Mutations in a nanobody modelled against a BlaI family regulator

The target is a BlaI family transcriptional regulator from an Oscillospiraceae bacterium.

Target sequence: MKQVKISDAELVLMERIWAKEGIRAAQLVQLEKEEMGWSRNTTYTLLTRMVEKGIIRRDEPGFCCTALISKEQVRAGQTHTLIEKLYEGSRQMFLASFLKSEKISAKELEEIRRMIEEDEK

Starting nanobody, numbered sequentially along the chain: QVKLQESGGGLVQPGGSLRLSCASSVPVSSISLMGWYRQAPGKQRELVAGILQDGRPSYADSVKGRFTISRDDAKNTVFLQMNSLTTEDTAVYYCNAQELRGLWIDQYWGQGTQVTVSS

A model of the two together, with the target as the first chain:
């Protein structure tokens, strides 16, 4: 078993790729030069690492990027980590704190309940 | 903790077909991403095909239209059907599973199965 991490920099690129599947590396270079100040070499190095990690696929011509993991998968993992680190692993503590701080209405609670029941079946 | 066992490799003539299997010790439906990699002598390991947890496949350009990845949740097995094989497909094929835990990726590899395409 080998552990690797999606770096913060790689996550910046993943967000772009999730937003536009098949986006070209040249487009990513331009976006990240403007947003992050990254050189062309920095962006290409990150993309190459992401291919090696198996989280994106490179297609030719043009180094077109396709995500191999979904935003939902990463979101679920991040939520789990938050619950472990800040709520002692308690999903109940997390939900109670969230519902309390966000002042969720009775209407919203009913909508959330309905959504959960549909997924359970 | 995830154990992967490949099978189905062998010797085949150009134009022939093989079907690789990868049995998993955990439900394949629970794994974030599974895939097949291959490594020819003197070359770097390359991704051949992947299948997402939701069943969506992806393929390297060099195998599109010839290879098909699929998943059988009841058998906890991922398959790679390889058609129209050429000598360029000769390699050790590795099954790979990835589990996401936050921004961490736990990667698991099988021991590999040899595919040889030779006349």
């Amino acid at each position: 078993m080998k552990q690797v991490k999606i770096s913060d920099a790689e996550l910046v690129l993943m967000e772009r790729i999730w937003a536009k599947e098949g986006i070209r590396a040249a487009q990513l270079v331009q976006l990240e030069k403007e947003e992050m100040g990254w050189s062309r070499n920095t962006t290409y190095t990150l993309l190459t690492r992401m291919v090696e990690k198996g989280i994106i696929r490179r297609d030719e011509p043009g180094f077109c990027c396709t995500a191999l993991i979904s935003k939902e998968q990463v979101r679920a993992g991040q939520t789990h980590t938050l619950i472990e680190k800040l709520y002692e692993g308690s999903r109940q503590m997390f939900l109670a704190s969230f519902l309390k701080s966000e002042k969720i209405s009775a209407k919203e609670l009913e909508e959330i309940r309905r959504m959960i029941e549909e997924d359970e079946k | 903790q995830v154990k992967l066992q490949e099978s189905g490799g062998g010797l085949v003539q150009p134009g022939g077909s093989l079907r690789l299997s990868c049995a998993s010790s955990v439900p394949v439906s629970s794994i974030s991403l599974m895939g097949w990699y291959r490594q020819a002598p003197g070359k770097q390991r390359e991704l051949v095909a992947g299948i997402l947890q939701d069943g969506r496949p992806s393929y390297a350009d060099s195998v599109k239209g010839r290879f098909t990845i699929s998943r059988d949740d009841a058998k906890n097995t991922v398959f790679l059907q390889m058609n129209s094989l050429t000598t360029e497909d000769t390699a050790v094929y590795y099954c790979n599973a990835q589990e996401l835990r936050g921004l961490w990726i736990d990667q698991y590899w099988g021991q590999g199965t040899q595919v040889t395409v030779s006349s």

All structures and binding effects described here are computed rather than measured.

The first candidate is Ser58Thr + Tyr59Asp + Asp106Pro. In the starting design, Ser58 grazes target Arg57 and Leu68, the Tyr59 backbone hydrogen-bonds to target Arg57, and Asp106 packs against target Met1 and hydrogen-bonds to Gln3. Judged against this baseline, the variant's predicted hold is far looser. No reliable pose emerges. Proline may distort CDR3 where it follows the target's N-terminus.

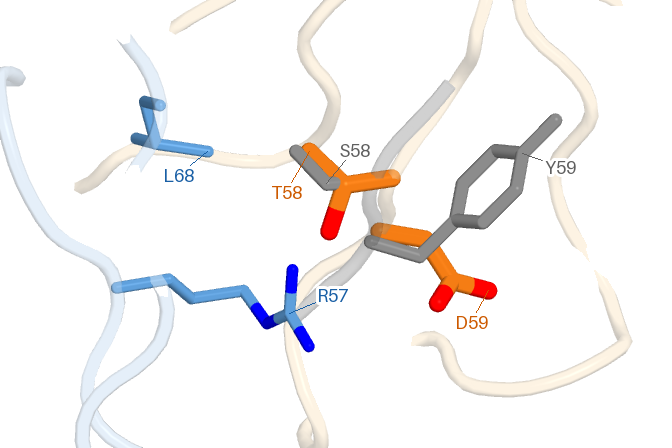
Ser58Thr and Tyr59Asp overlaid on the baseline pose, with old side chains gray, new ones orange, and target Arg57 and Leu68 blue. In every panel, a dashed line is a polar contact in that particular model; the text counts only contacts that most of the models share.

Leu100Ser + Asp106Ser + Tyr108Arg replaces a leucine resting on target Ile69 and Val74, along with residues lying against target Met1. With these mutations, the binder is predicted to bind far less tightly. Its placement becomes uncertain, plausibly because polar side chains cover these nonpolar groups poorly.

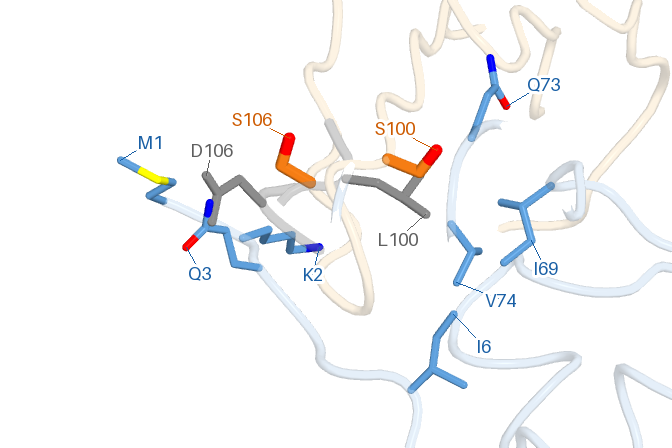
Asp106Ser and Leu100Ser with target Met1, Gln3, Ile69 and Val74.

In Leu52Arg + Gln98Leu + Asp106Asn, the original Leu52 packs against target Leu68 and Ile69, Gln98 hydrogen-bonds to the target's Lys53 backbone, and Asp106 to its Gln3. The modelled effect is a steep drop in affinity. Without a dependable pose, the responsible mutation cannot be identified.

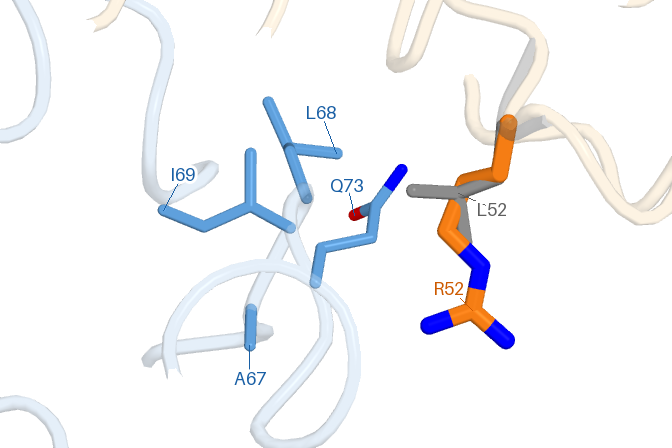
Leu52Arg overlaid on the baseline pose, with target Leu68, Ile69 and Gln73.

Gln53Glu + Leu100Met alters a glutamine that skims target Gln73 and the leucine on target Ile69 and Val74. Against the baseline, the predicted hold is looser. Both substitutions roughly preserve size, and the uncertain pose offers no explanation.

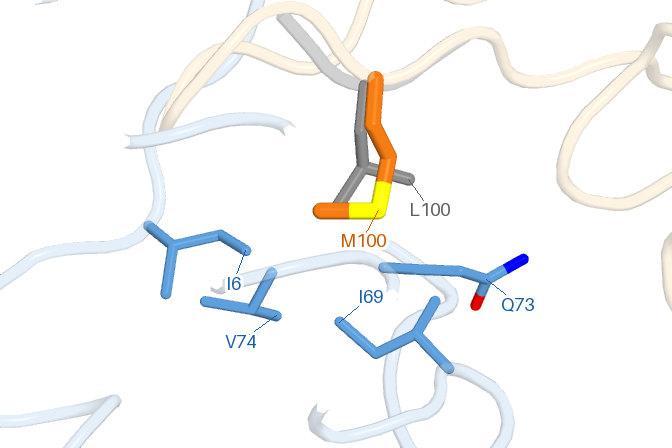
Leu100Met with target Ile69, Gln73 and Val74.

Gly102Tyr + Leu103Glu + Ile105Val changes the middle of CDR3. These residues form backbone hydrogen bonds with target Gly77, Ile6 and Val4, respectively. Leu103 also nestles among target Lys5, Ile6, Leu11 and Gln78, and Ile105 against Val4 and Ile6. The variant is expected to bind much less tightly. It has no convincing pose, perhaps because glutamate brings charge into a largely nonpolar site.

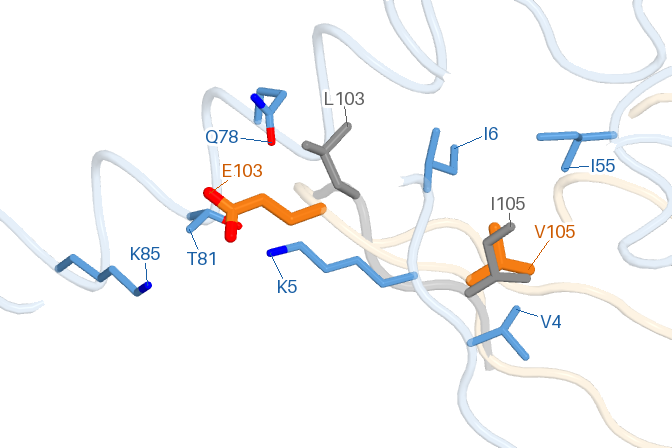
Leu103Glu and Ile105Val overlaid on the baseline pose, with target Val4, Lys5, Ile6 and Gln78.

Ser32Thr + Leu52Arg modifies a CDR1 serine whose backbone hydrogen-bonds to target Gln73, and the leucine on target Leu68 and Ile69. The pair raises predicted affinity and becomes the baseline. Thr32 keeps the hydrogen bond and adds packing on Gln73, presumably through its extra methyl group. Arg52 only brushes the target, and Leu100 leaves target Ile69. The added packing may outweigh these losses, although neither mutation is tested alone.

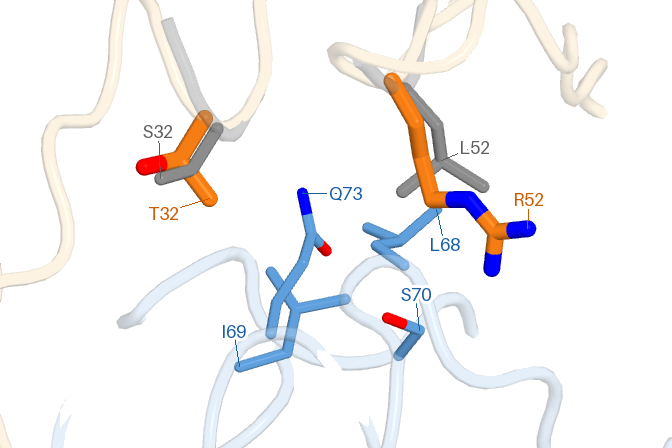
Leu52Arg and Ser32Thr with target Leu68, Ile69, Ser70 and Gln73.

Ser58Phe + Ile105Glu replaces a serine now hydrogen-bonded to target Arg57 and the isoleucine against target Val4 and Ile6. Relative to the new baseline, the computed hold is far looser. No trustworthy pose is found. Phenylalanine lacks the hydroxyl, and glutamate is probably costly to bury between aliphatic side chains.

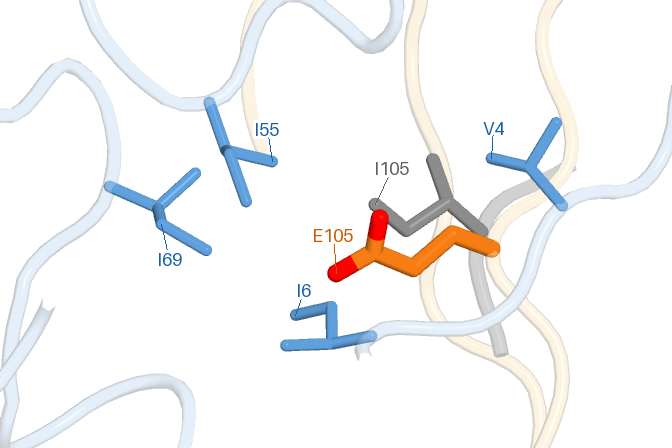
Ile105Glu overlaid on the baseline pose, with target Val4, Ile6, Ile55 and Ile69.

Gly102Glu + Asp106Val acts on a glycine lying lightly against target Gly77, Gln78 and Thr81, and the aspartate bonded to target Gln3. With this pair, the binder appears in the model to bind far less tightly. The pose is unresolved. Glutamate may crowd the target helix, while valine cannot form a side-chain hydrogen bond.

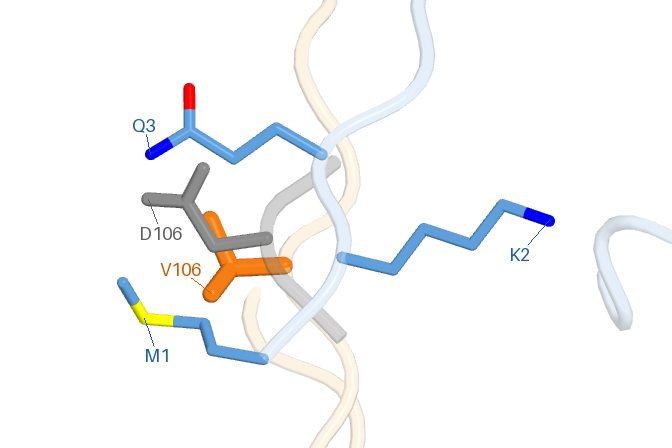
Asp106Val with target Met1, Lys2 and Gln3.

In Thr32Glu + Tyr59Ser + Leu103Pro, all the original residues make backbone hydrogen bonds, to target Gln73, Arg57 and Ile6 respectively. The combination sharply lowers predicted affinity. No pose is well supported. Proline lacks an amide hydrogen and leucine's reach, so it could disrupt both backbone pairing and packing.

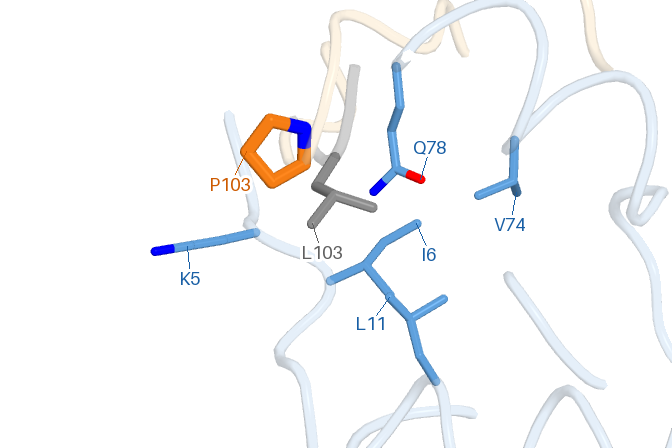
Leu103Pro with target Lys5, Ile6, Leu11 and Gln78.

Gly102Pro + Leu103Arg + Tyr108Glu changes the glycine beside target Gly77, the leucine against target Ile6 and Leu11, and the tyrosine on target Met1. The predicted hold is much looser than the baseline's. The binder cannot be placed reliably, possibly because proline constrains the loop while charged groups replace nonpolar packing.

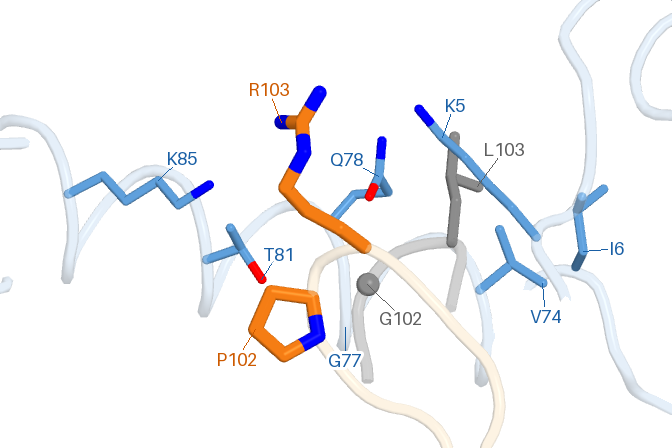
Leu103Arg and Gly102Pro overlaid on the baseline pose, with target Lys5, Ile6, Gly77 and Gln78.

Tyr59Trp + Leu100Ser involves the tyrosine whose backbone bonds to target Arg57 and the leucine now against target Gln73 and Val74. This binder is predicted to bind far less tightly. Trp59 preserves the backbone bond, but Ser100 scarcely reaches the target. Thr32 also loses its bond to target Gln73, although Gln107 gains packing on target Val4. Serine is probably too small and polar to replace leucine here.

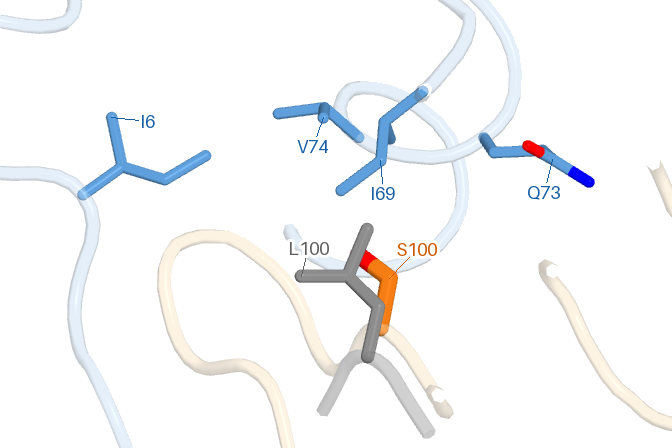
Leu100Ser with target Ile69, Gln73 and Val74.

Thr32Ser + Ser58Tyr + Ile105Arg alters the threonine packed on target Gln73, the serine bonded to target Arg57, and the isoleucine on target Val4 and Ile6. Computed affinity falls steeply. There is no credible pose. Like glutamate earlier, arginine at 105 may be a poor match for its nonpolar neighbours.

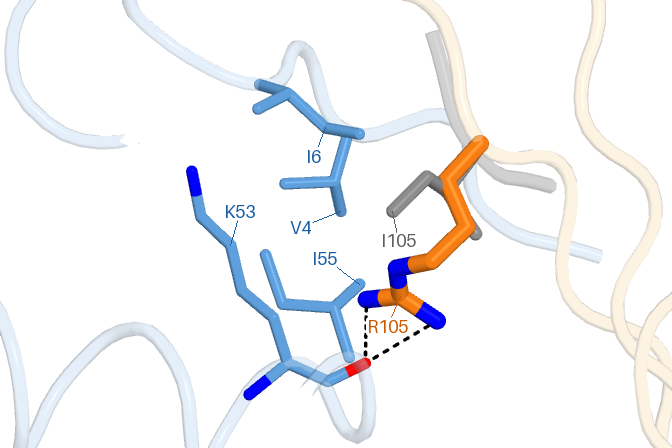
Ile105Arg with target Val4, Ile6, Lys53 and Ile55.

Ser58Asn + Gly102Ile enlarges the serine at target Arg57 and the glycine beside target Gly77 and Thr81. Compared with the baseline, the modelled hold is far looser. The pose is uncertain, and a branched side chain at 102 may fit badly so near the helix.

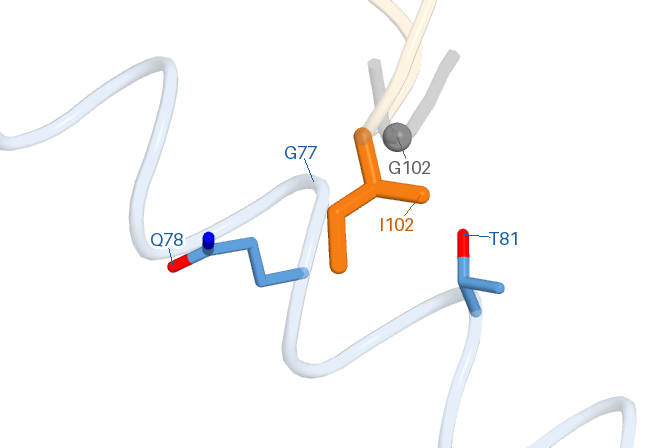
Gly102Ile with target Gly77, Gln78 and Thr81.

In Gln98Lys + Leu103Ile + Gln107Glu, Gln98 initially bonds to the target's Gly54 backbone, Leu103 fills its site by target Ile6, and Gln107 bonds to the target's Lys2 and Lys53 backbones. With these changes, predicted binding is less tight. Lys98 merely packs on target Gly54, and Glu107 loses the Lys53 bond. Ile103 retains its backbone bond and packing on target Lys5, but no longer packs on Ile6, Leu11 or Gln78, suggesting that the position of the branch matters. Framework Leu47 also loses target Leu68.

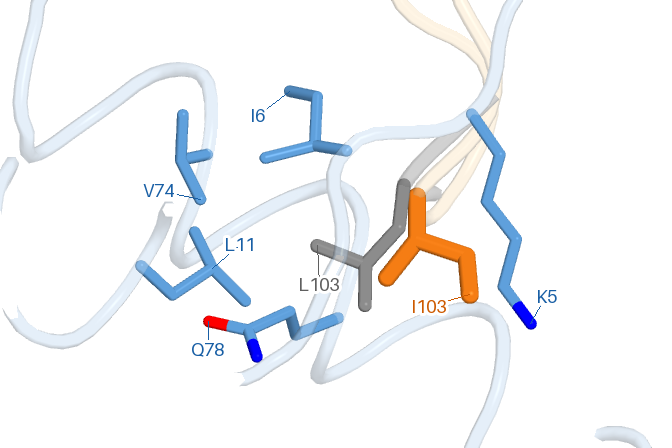
Leu103Ile with target Lys5, Ile6, Leu11 and Gln78.

Gln53Glu + Ser58Thr + Asp106Thr replaces the glutamine skimming target Gln73, the serine bonded to target Arg57, and the aspartate bonded to target Gln3. The set raises predicted affinity and is carried forward as the baseline. Glu53 remains peripheral. Thr58 keeps the Arg57 bond and adds packing on target Leu68, while Thr106 trades the Gln3 bond for packing on target Met1. Threonine's combination of hydroxyl and methyl may suit these partly polar sites, though the contributions cannot be separated.

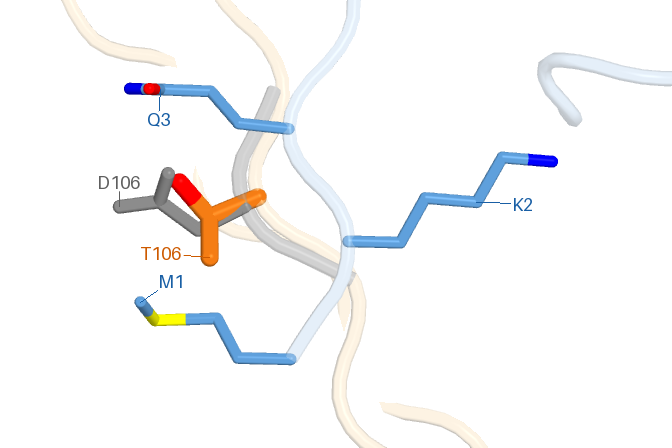
Asp106Thr with target Met1, Lys2 and Gln3.

Thr58Ile + Leu100Phe + Leu103Ile changes the threonine between target Arg57 and Leu68, the leucine on target Val74, and the leucine by target Ile6. Against the updated baseline, the predicted hold is far looser. No reliable pose remains. Ile58 cannot supply the hydroxyl, and the other substitutions may have the wrong shape despite being hydrophobic.

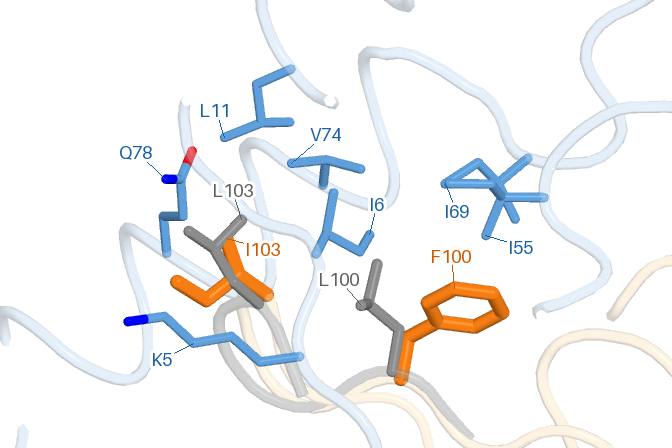
Leu103Ile and Leu100Phe with target Ile6, Leu11, Ile69 and Val74.

Leu100Ile + Gly102Asp alters the leucine on target Val74 and a glycine whose backbone now bonds to target Gly77 and Thr81. The binder is expected to bind less tightly. Ile100 shifts to target Ile69. Asp102 keeps the Thr81 bond, packs there and forms a salt bridge with target Lys85, but loses the Gly77 bond. An exposed salt bridge may not repay a disturbed backbone fit.

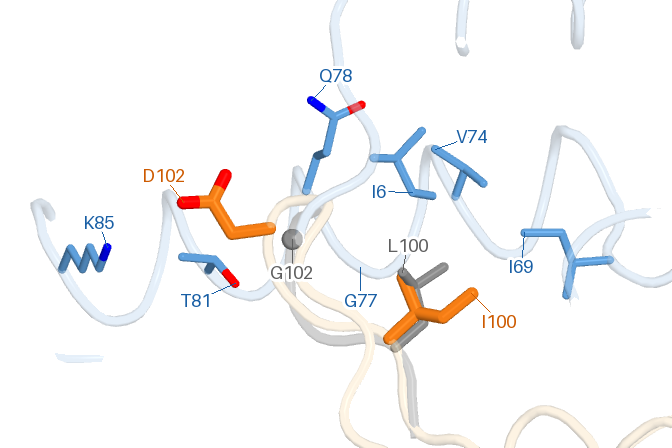
Gly102Asp and Leu100Ile with target Ile69, Val74, Gly77, Thr81 and Lys85.

In Gln98Leu + Leu100Met + Arg101Ser, the original Gln98 bonds to and packs on target Gly54, Leu100 rests on target Val74, and Arg101 grazes target Thr81. Together the mutations raise computed affinity and form the new baseline. Leu98 packs on target Gly54, Met100 moves to target Ile69, Ser101 skims target His80, and Gln107 gains a bond to the target's Glu52 backbone. However, Thr32 loses its bond to target Gln73, Gln107 its bond to target Lys2, and Leu103 its packing on target Leu11. These exchanges do not clearly explain the gain. Leu98 and Met100 both appeared in weaker candidates, so context probably matters.

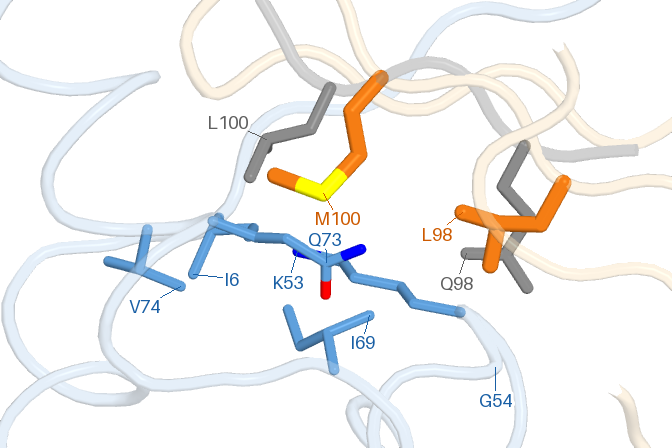
Leu100Met and Gln98Leu with target Lys53, Gly54, Ile69 and Val74.

Arg52Gln + Thr58Asn + Thr106Ser replaces the arginine brushing target Leu68, Ser70 and Gln73, the threonine at target Arg57 and Leu68, and the threonine on target Met1. Judged against the baseline, the predicted hold is far looser. The pose is again uncertain, and losing the threonine methyl groups may contribute.

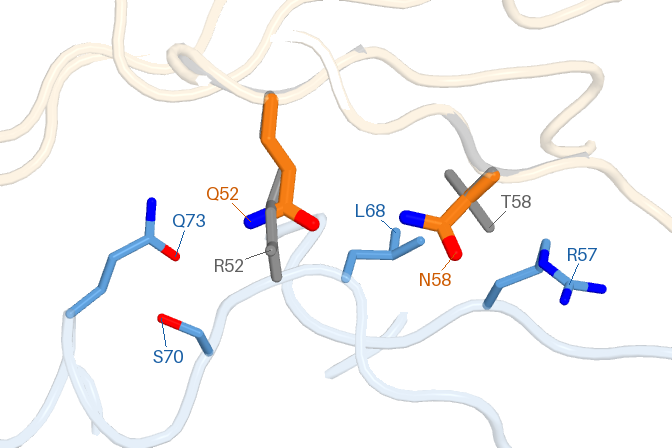
Arg52Gln and Thr58Asn overlaid on the baseline pose, with target Arg57, Leu68, Ser70 and Gln73.

The best design is therefore Ser32Thr + Leu52Arg + Gln53Glu + Ser58Thr + Gln98Leu + Leu100Met + Arg101Ser + Asp106Thr. It has a confidently modelled interface and is predicted to bind far better than the starting nanobody.

Final sequence: QVKLQESGGGLVQPGGSLRLSCASSVPVSSITLMGWYRQAPGKQRELVAGIREDGRPTYADSVKGRFTISRDDAKNTVFLQMNSLTTEDTAVYYCNALEMSGLWITQYWGQGTQVTVSS

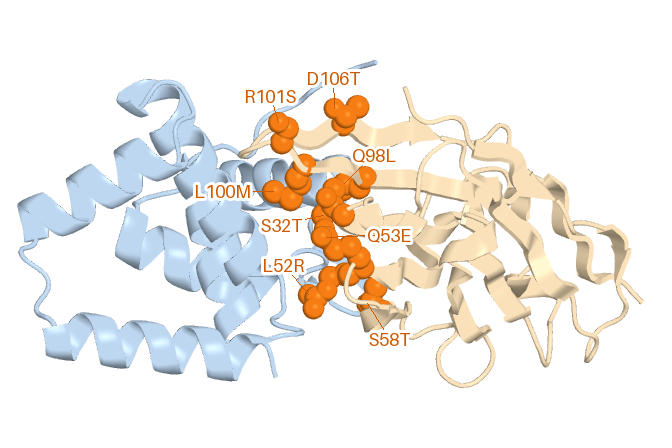
The final complex, with the target pale blue, the binder pale orange, and side chains that differ from the start as orange spheres.

For this target, the predictions favor a CDR3 that runs along the N-terminal segment, with binder Leu103 and Ile105 pairing through their backbones with target Ile6 and Val4. They favor keeping those aliphatic side chains, Trp104 against target Gln3, Val4 and Lys5, and glycine at 102 beside the helix. Binder Thr106 and Tyr108 cover target Met1, Leu98 and Met100 provide nonpolar packing on target Gly54 and Ile69, and Gln107 supplies a polar amide for the target's Glu52 and Lys53 backbones.

At the neighbouring patch, the predictions favor covering target Leu68 with binder Leu33, Leu47 and Thr58, while target Arg57 meets the Thr58 hydroxyl, the Tyr59 backbone and a salt bridge from Asp61. They disfavor charge at binder positions 103 and 105, proline at 102, 103 or 106, replacement of Gly102, serine at 100, and residues larger than threonine at 58. Because every candidate combines mutations, these preferences are inferences from combinations rather than isolated effects.